# Mutating a minibinder against a Dothideomycetes CID domain

The starting design was a helical minibinder of 82 residues, modelled with its first two helices resting against a CID domain-containing protein from Dothideomycetes. Every structure and binding outcome described here was predicted by computer, and none was measured.

Target sequence, possibly one domain of the protein: MAFTEDSLKAKLSSLNETQEAISTVGQWILFHRRHAERIAQVWIQRMRESTPSKKLVLIYLANEITQTSKMRKKEEFLRAFEPILADATQIAYKGSPADTQNKIRRVVEVWRQRNIFNPAVQQEVREEA

Starting binder: DDDLEEIEFLYDQAIKFFRRARRNGSPEPLRAFIQHYQMAKDFLESSEEFLEEDPDDEEAKRNIRFLRRMIRDLRARLRRFR

Here is the predicted structure of the unmutated complex.
Amino acid sequence: MAFTEDSLKAKLSSLNETQEAISTVGQWILFHRRHAERIAQVWIQRMRESTPSKKLVLIYLANEITQTSKMRKKEEFLRAFEPILADATQIAYKGSPADTQNKIRRVVEVWRQRNIFNPAVQQEVREEA
Amino acid sequence: DDDLEEIEFLYDQAIKFFRRARRNGSPEPLRAFIQHYQMAKDFLESSEEFLEEDPDDEEAKRNIRFLRRMIRDLRARLRRFR
């Protein structure tokens, strides 16, 4: 299936917390970087609609996509996620139990330590977690 | 070039899971191999669409040639798995 929003939505719906699932969906997404803005918008809409445990899985997916993009020096997903990441972090954090909140904070700290996003975005994201 | 690196990584991972599936009787490595095989077919379809949109897309042409060979190899491995 070539890229469509429906194919992306199906992959997000089947996604679970295992490294295998996150890596597999992440690879598919990364190949379609010319659609990065559309992908980010579907992702944050799914974030709004999901249970707290699924929100964490979506955070892990964004982490996989953006860290890999940074390592490969590809800006498309970094640019697409930067404008929405603080809102997405707030959404995931606010409705989650303490253990999940701790995991979100750990991901946010990794983003800061590895300079994944520009400093202003990273400060906004830290404030929401 | 950059797409081809991603395709080559997918191929390496597929071969890794294939080898694990042969050594290990558990079903998870075989499922992972099949998922990577399906992803290669998805990438081929996307690359063919890119070429339809721009017939002069030389990167798409190169990716299609590689993906067709890769898919043929992965299909042959799956058929021989038993």
């Amino acid at each position: 299936m070539a890229f469509t929003e429906d194919s992306l939505k199906a992959k997000l719906s089947s996604l679970n917390e295992t490294q295998e699932a996150i890596s597999t969906v992440g690879q598919w997404i990364l190949f379609h970087r010319r659609h990065a803005e559309r992908i980010a918008q579907v992702w944050i809409q799914r974030m709004r609609e999901s249970t707290p445990s699924k929100k964490l899985v979506l955070i892990y997916l964004a982490n996989e996509i953006t860290q890999t993009s940074k390592m490969r020096k590809k800006e498309e997903f970094l640019r697409a996620f930067e404008p929405i990441l603080a809102d997405a972090t707030q959404i995931a954090y606010k409705g989650s139990p303490a253990d999940t909140q701790n995991k979100i904070r750990r991901v946010v700290e990794v983003w800061r330590q590895r300079n994944i996003f520009n400093p202003a975005v990273q400060q906004e994201v830290r404030e929401e977690a | 070039d950059d797409d081809l690196e991603e395709i080559e990584f997918l191929y390496d991972q597929a071969i890794k899971f294939f080898r694990r599936a042969r050594r290990n009787g558990s079903p998870e490595p075989l499922r992972a191999f099949i998922q990577h095989y399906q992803m290669a077919k998805d990438f081929l379809e996307s690359s063919e669409e890119f070429l339809e949109e721009d017939p002069d897309d030389e990167e798409a042409k190169r990716n299609i040639r590689f993906l067709r060979r890769m898919i043929r190899d992965l299909r042959a491995r799956l058929r021989r798995f038993r």

On binder helix 2, Met39 and Phe43 lay against target Trp28, with Phe43 also reaching target Phe31 and His32. Binder Asp42 and Glu45 met the target's N-terminus, and binder Phe50 leaned on target Arg34. Helix 1 placed Ile7 against target Phe31, while binder Asp2, Asp3 and Glu6 paired with target Lys74, Arg33 and Arg72, respectively. Each step mutated the running best and was compared with it.

## Helix 2, from the target's N-terminus to Arg34

Step 1 made p.Asp42Glu, and computed binding went down. The aspartate on helix 2 had hydrogen-bonded to the backbone of target Met1 and to Trp28, nestled against both, and formed a salt bridge with Lys11. Glutamate kept only the Trp28 hydrogen bond, and binder Ser46 lost its bond to target His32. The longer acid apparently fitted this setting less well, despite new contacts with target Glu20 and Thr24 elsewhere.

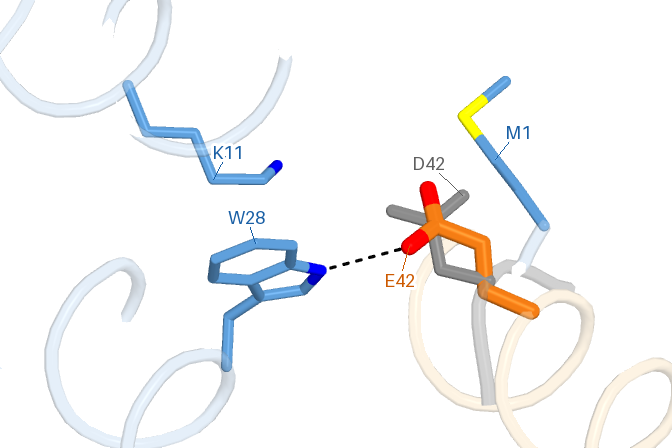
Binder p.Asp42Glu beside target Met1, Lys11 and Trp28, with the old side chain in gray, the new one in orange and target residues in blue. These views use one predicted model apiece and draw its polar contacts as dashes; only those that persist from model to model count as bonds in the text.

In step 2, the calculation strongly disfavored p.Phe43Tyr. Phenylalanine had sat among target Trp28, Phe31 and His32, whereas the tyrosine variant could not be placed reliably on the target. The added hydroxyl may have found neither room nor a partner among those rings.

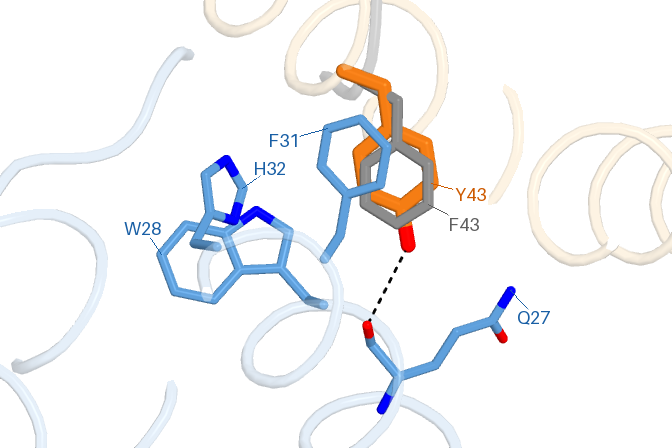
Binder p.Phe43Tyr with target Gln27, Trp28, Phe31 and His32.

Step 3 introduced p.Phe50Tyr farther along helix 2, and it came out ahead in the prediction. Both rings lay against target Arg34. Binder Glu59 gained a salt bridge to that arginine, while the bridges from binder Asp2 and Asp42 disappeared. A more polar side chain may suit this charged target loop, though the contacts did not clearly explain the gain. Tyr50 entered the running best.

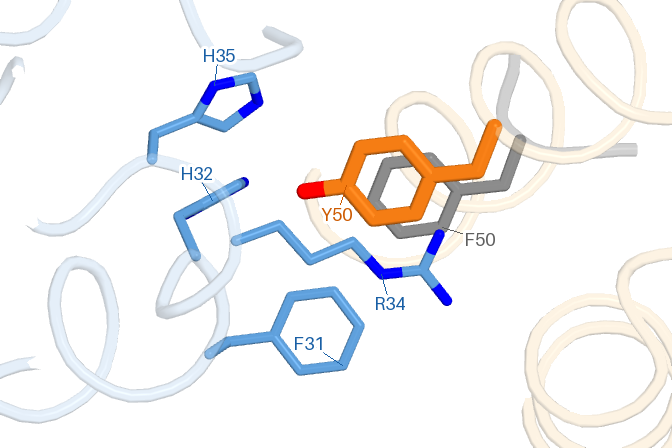
Binder p.Phe50Tyr near target Phe31, His32, Arg34 and His35.

With p.Glu45Asp in step 4, computed binding rose sharply. Glutamate had hydrogen-bonded to the backbone of target Met1 and Ala2 and rested against Ala2. Aspartate kept the Met1 bond and fitted against both residues, and binder Ser46 now met Ala2 too. The shorter acid plausibly let the target's N-terminus settle closer to helix 2. This mutation was also carried forward.

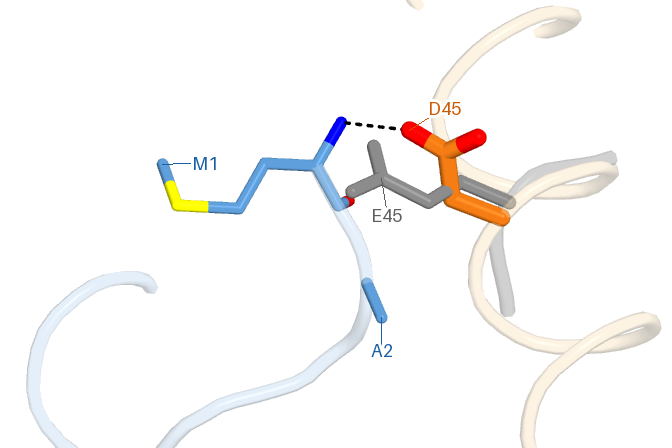
Binder p.Glu45Asp beside target Met1 and Ala2.

## The binder's N-terminus and positions beyond it

Step 5 combined p.Asp2Ser, p.Glu5Pro, p.Tyr37Val and p.Asp56Gly, a set the calculation favored. In the binder's opening loop, Ser2 replaced a salt bridge to target Lys74 with a backbone hydrogen bond. Pro5, early in helix 1 where proline is often tolerated, leaned on target Arg72; the glutamate had made no lasting contact. Position 37 in helix 2 and position 56 in a loop had no stable target partner before or after.

Binder Glu6 gained contact with target Phe31 and a salt bridge to Lys74, while the Glu59 bridge to target Arg34 vanished. All four mutations joined the running best, and none could be credited individually.

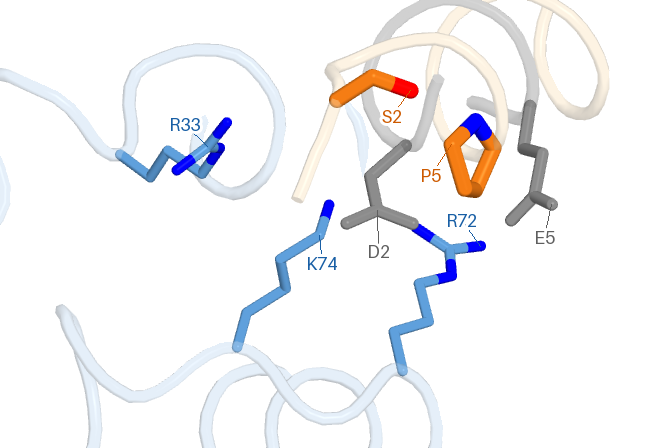
Binder p.Asp2Ser and p.Glu5Pro with target Arg33, Arg72 and Lys74.

Step 6 combined p.Asp1Tyr, p.Phe43Ile, p.Tyr50Gln and p.Asn63Met, a set that fell far behind in the prediction. Tyr1 traded a backbone hydrogen bond to target Arg33 for packing against it and a bond to target Glu76. Ile43 touched target Met1 and Phe31 but left Trp28 and His32. Gln50 gave up the tyrosine's contacts with target Arg34 and, by then, His35. On helix 3, Met63 lost the asparagine's glancing contact with target Phe31.

The binder also shifted on the target. Losing the ring at position 43 was a plausible cause, but this step did not isolate it.

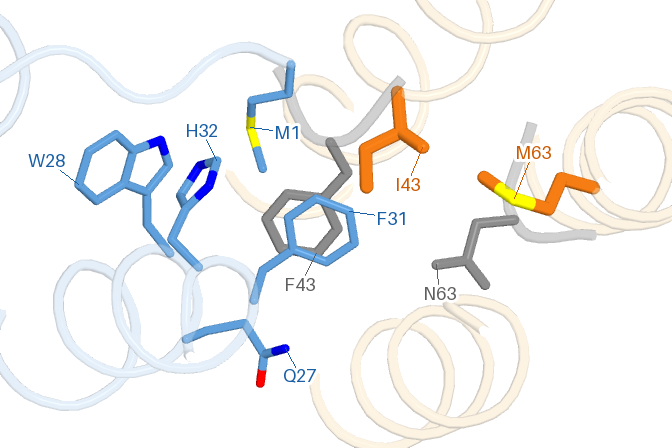
Binder p.Phe43Ile and p.Asn63Met with target Met1, Gln27, Trp28, Phe31 and His32.

## Around target Thr24 and Trp28

Step 7, p.Met39Thr, left computed binding essentially unchanged. Methionine had stretched across target Thr24, Gln27 and Trp28, while the shorter threonine only brushed Trp28. That packing seemingly contributed less than its extent suggested. The running best kept Met39.

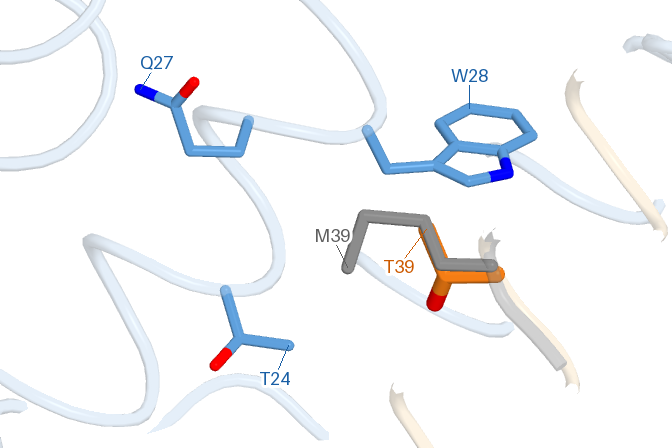
Binder p.Met39Thr facing target Thr24, Gln27 and Trp28.

The calculation neither favored nor disfavored p.Gln35Tyr in step 8. Like glutamine, tyrosine on helix 2 lay against target Thr24, and it added a hydrogen bond to target Lys11. A bond to a flexible lysine may offer little over contact with water, and the mutation was not kept.

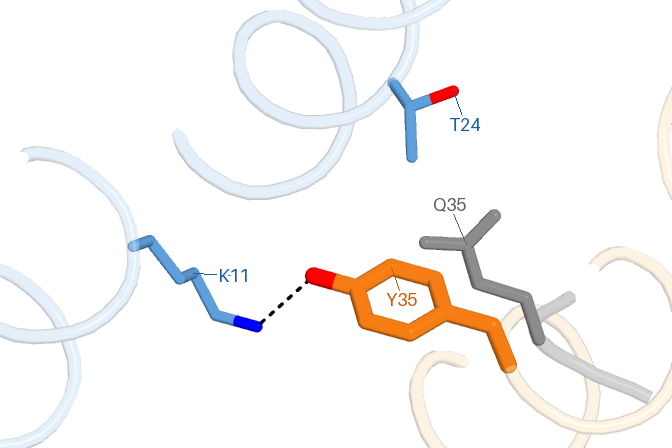
Binder p.Gln35Tyr near target Lys11 and Thr24.

Step 9 revisited p.Asp42Glu, which this time came out level in the prediction. Glutamate again kept the hydrogen bond to target Trp28 while losing the packing against it and the bond to the Met1 backbone. Here, however, it gained a salt bridge to target Lys11 that the aspartate no longer made. That exchange may explain the difference from step 1. Asp42 stayed.

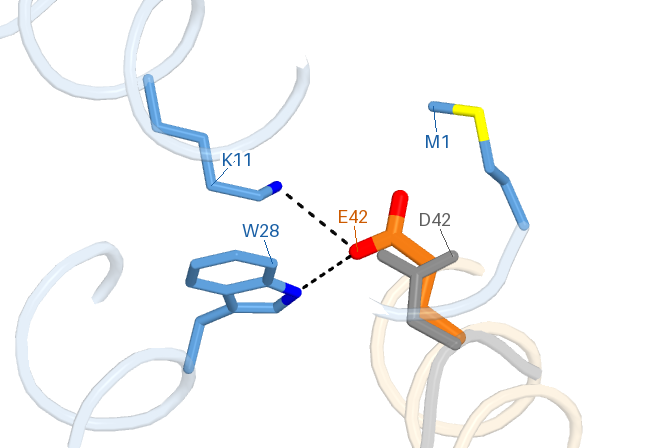
Binder p.Asp42Glu with target Met1, Lys11 and Trp28.

## Target Phe31 and the surrounding surface

In step 10, p.Ile7Met made no appreciable difference to computed binding. Both side chains reached from helix 1 to target Phe31, suggesting that a branched or a flexible hydrophobic group could cover this part of the ring. Ile7 was retained.

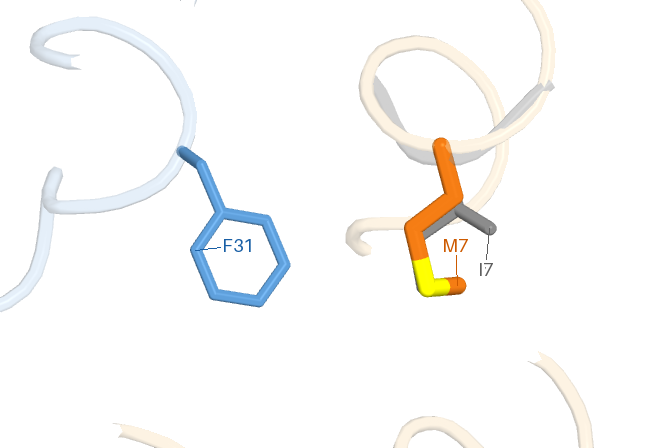
Binder p.Ile7Met against target Phe31.

Computed binding dropped steeply with p.Phe43Glu in step 11. Glutamate still touched target Phe31 and hydrogen-bonded to the Met1 backbone, but it abandoned Trp28 and His32. The binder moved, bringing its Phe9 against target Thr68 and Arg72, as in step 6. Together with the tyrosine result, this suggested that the site preferred a wholly nonpolar ring.

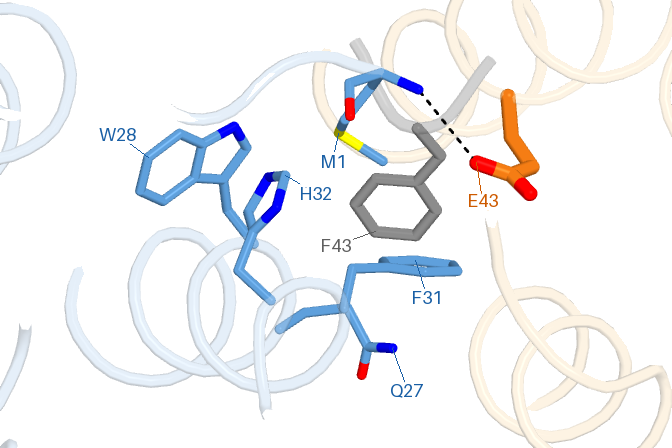
Binder p.Phe43Glu with target Met1, Gln27, Trp28, Phe31 and His32.

Step 12 tried p.Tyr50Asn, which roughly matched the running best in the prediction. Asparagine stayed against target Arg34 but lost the tyrosine's packing and hydrogen bond with His35. Elsewhere, binder Asn63 settled against target Phe31, and binder Phe17 against target Glu20. A ring thus seemed dispensable at position 50, consistent with polarity having helped in step 3. Tyr50 remained.

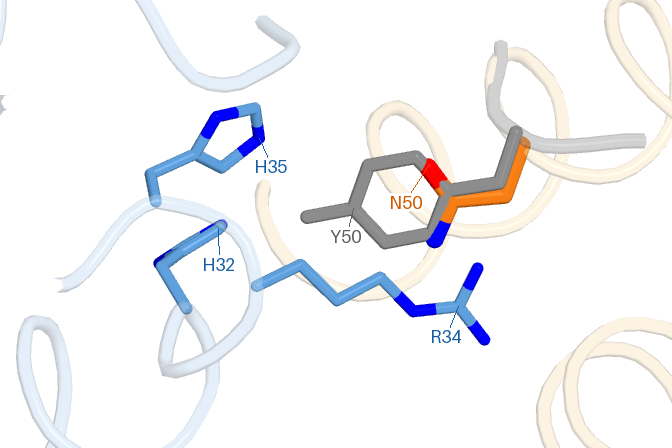
Binder p.Tyr50Asn near target His32, Arg34 and His35.

After p.Lys41Phe in step 13, computed binding held steady. The lysine on helix 2 had only grazed target Met1, and phenylalanine found no lasting partner, so the new hydrophobic surface probably went unused. The mutation was set aside.

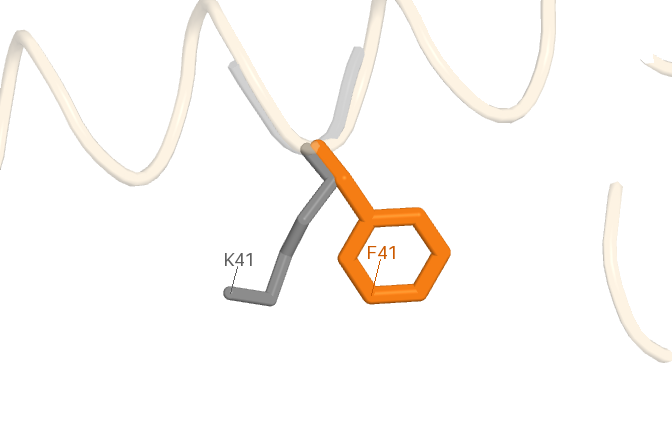
Binder p.Lys41Phe, with no target residue close enough to be drawn.

Step 14 made p.Glu6Pro, which was heavily disfavored by the calculation. Glutamate had lain against target Leu30, Phe31 and Arg72 and formed salt bridges with Arg72 and Lys74. Proline touched target Gln27, Leu30 and Phe31 but could not pair with the basic residues. Binder Asp1 and Ser2 also lost their backbone bonds to the target, and Asp3 left Phe31. Both the missing charge and a distorted start to helix 1 could have contributed.

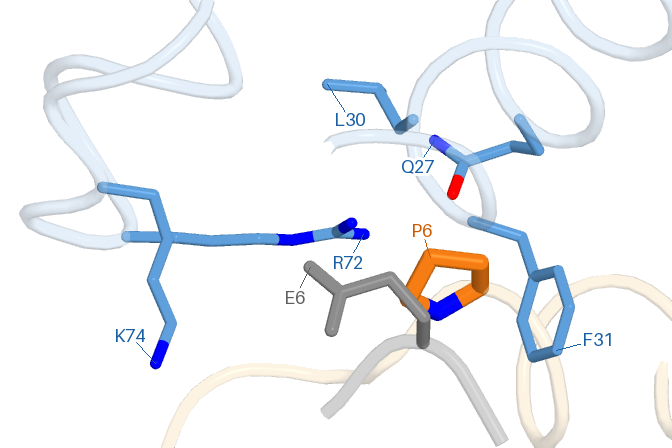
Binder p.Glu6Pro with target Gln27, Leu30, Phe31, Arg72 and Lys74.

## The target loops at Phe3 and His32

For p.Ser46Thr in step 15, the prediction was about even. Threonine preserved the serine's contact with target Ala2 and its hydrogen bonds to His32 and the Phe3 backbone, presumably because the hydroxyl was conserved. Added packing against target Phe31 and His32 brought no clear benefit, so Ser46 stayed.

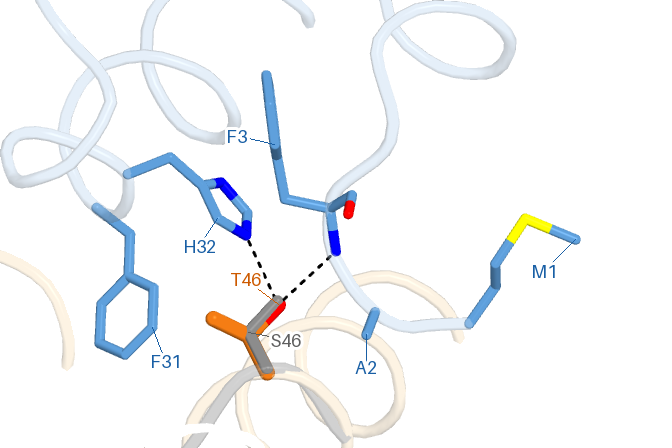
Binder p.Ser46Thr among target Met1, Ala2, Phe3, Phe31 and His32.

Step 16 brought together p.Ser46Phe, p.Glu49Met, p.Tyr50Thr and p.Asp57Glu, and computed binding went down a long way. Beforehand, Ser46 had bonded to target Phe3 and His32, Glu49 had touched target Ala2, Tyr50 had met target Arg34 and His35, and Asp57 had formed a salt bridge from a binder loop to Arg34. The variant gave no trustworthy bound arrangement. A bulky ring at position 46 might have crowded the site, but the four effects could not be separated.

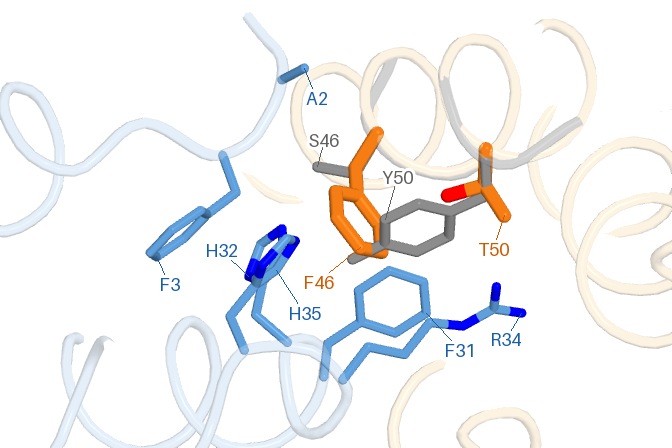
Binder p.Ser46Phe and p.Tyr50Thr laid onto the earlier design's pose, with target Ala2, Phe3, Phe31, His32, Arg34 and His35.

## The resulting interface

The best design overall was the one made in step 5, carrying p.Asp2Ser, p.Glu5Pro, p.Tyr37Val, p.Glu45Asp, p.Phe50Tyr and p.Asp56Gly. Its computed binding was far ahead of the starting design's, and its interface was predicted with confidence.

Final binder: DSDLPEIEFLYDQAIKFFRRARRNGSPEPLRAFIQHVQMAKDFLDSSEEYLEEDPGDEEAKRNIRFLRRMIRDLRARLRRFR

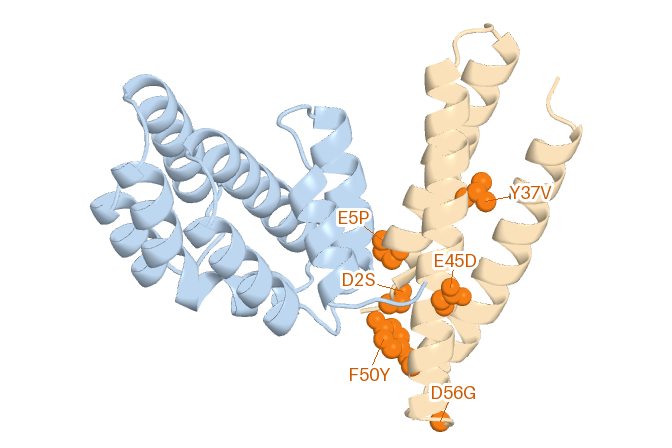
The whole final complex, with the target in pale blue, the binder in pale orange and side chains that differ from the start as orange spheres.

The predictions favored an interface built around binder Phe43, set among target Trp28, Phe31 and His32, and binder Glu6, paired with target Arg72 and Lys74. At the target's N-terminus they favored short acids: aspartate was much better than glutamate at binder position 45, and at least as good at 42. Position 46 accepted a small hydroxyl-bearing side chain, serine or threonine. Beside target Arg34, position 50 did better with tyrosine than phenylalanine, and asparagine served about as well as tyrosine.

Binder positions 7, 35, 39 and 41 tolerated the replacements tried, without predicted gain. The calculations argued most clearly against tyrosine or glutamate at position 43 and proline at position 6. Isoleucine at 43 and phenylalanine at 46 were also suspect, though each was tested only alongside other mutations.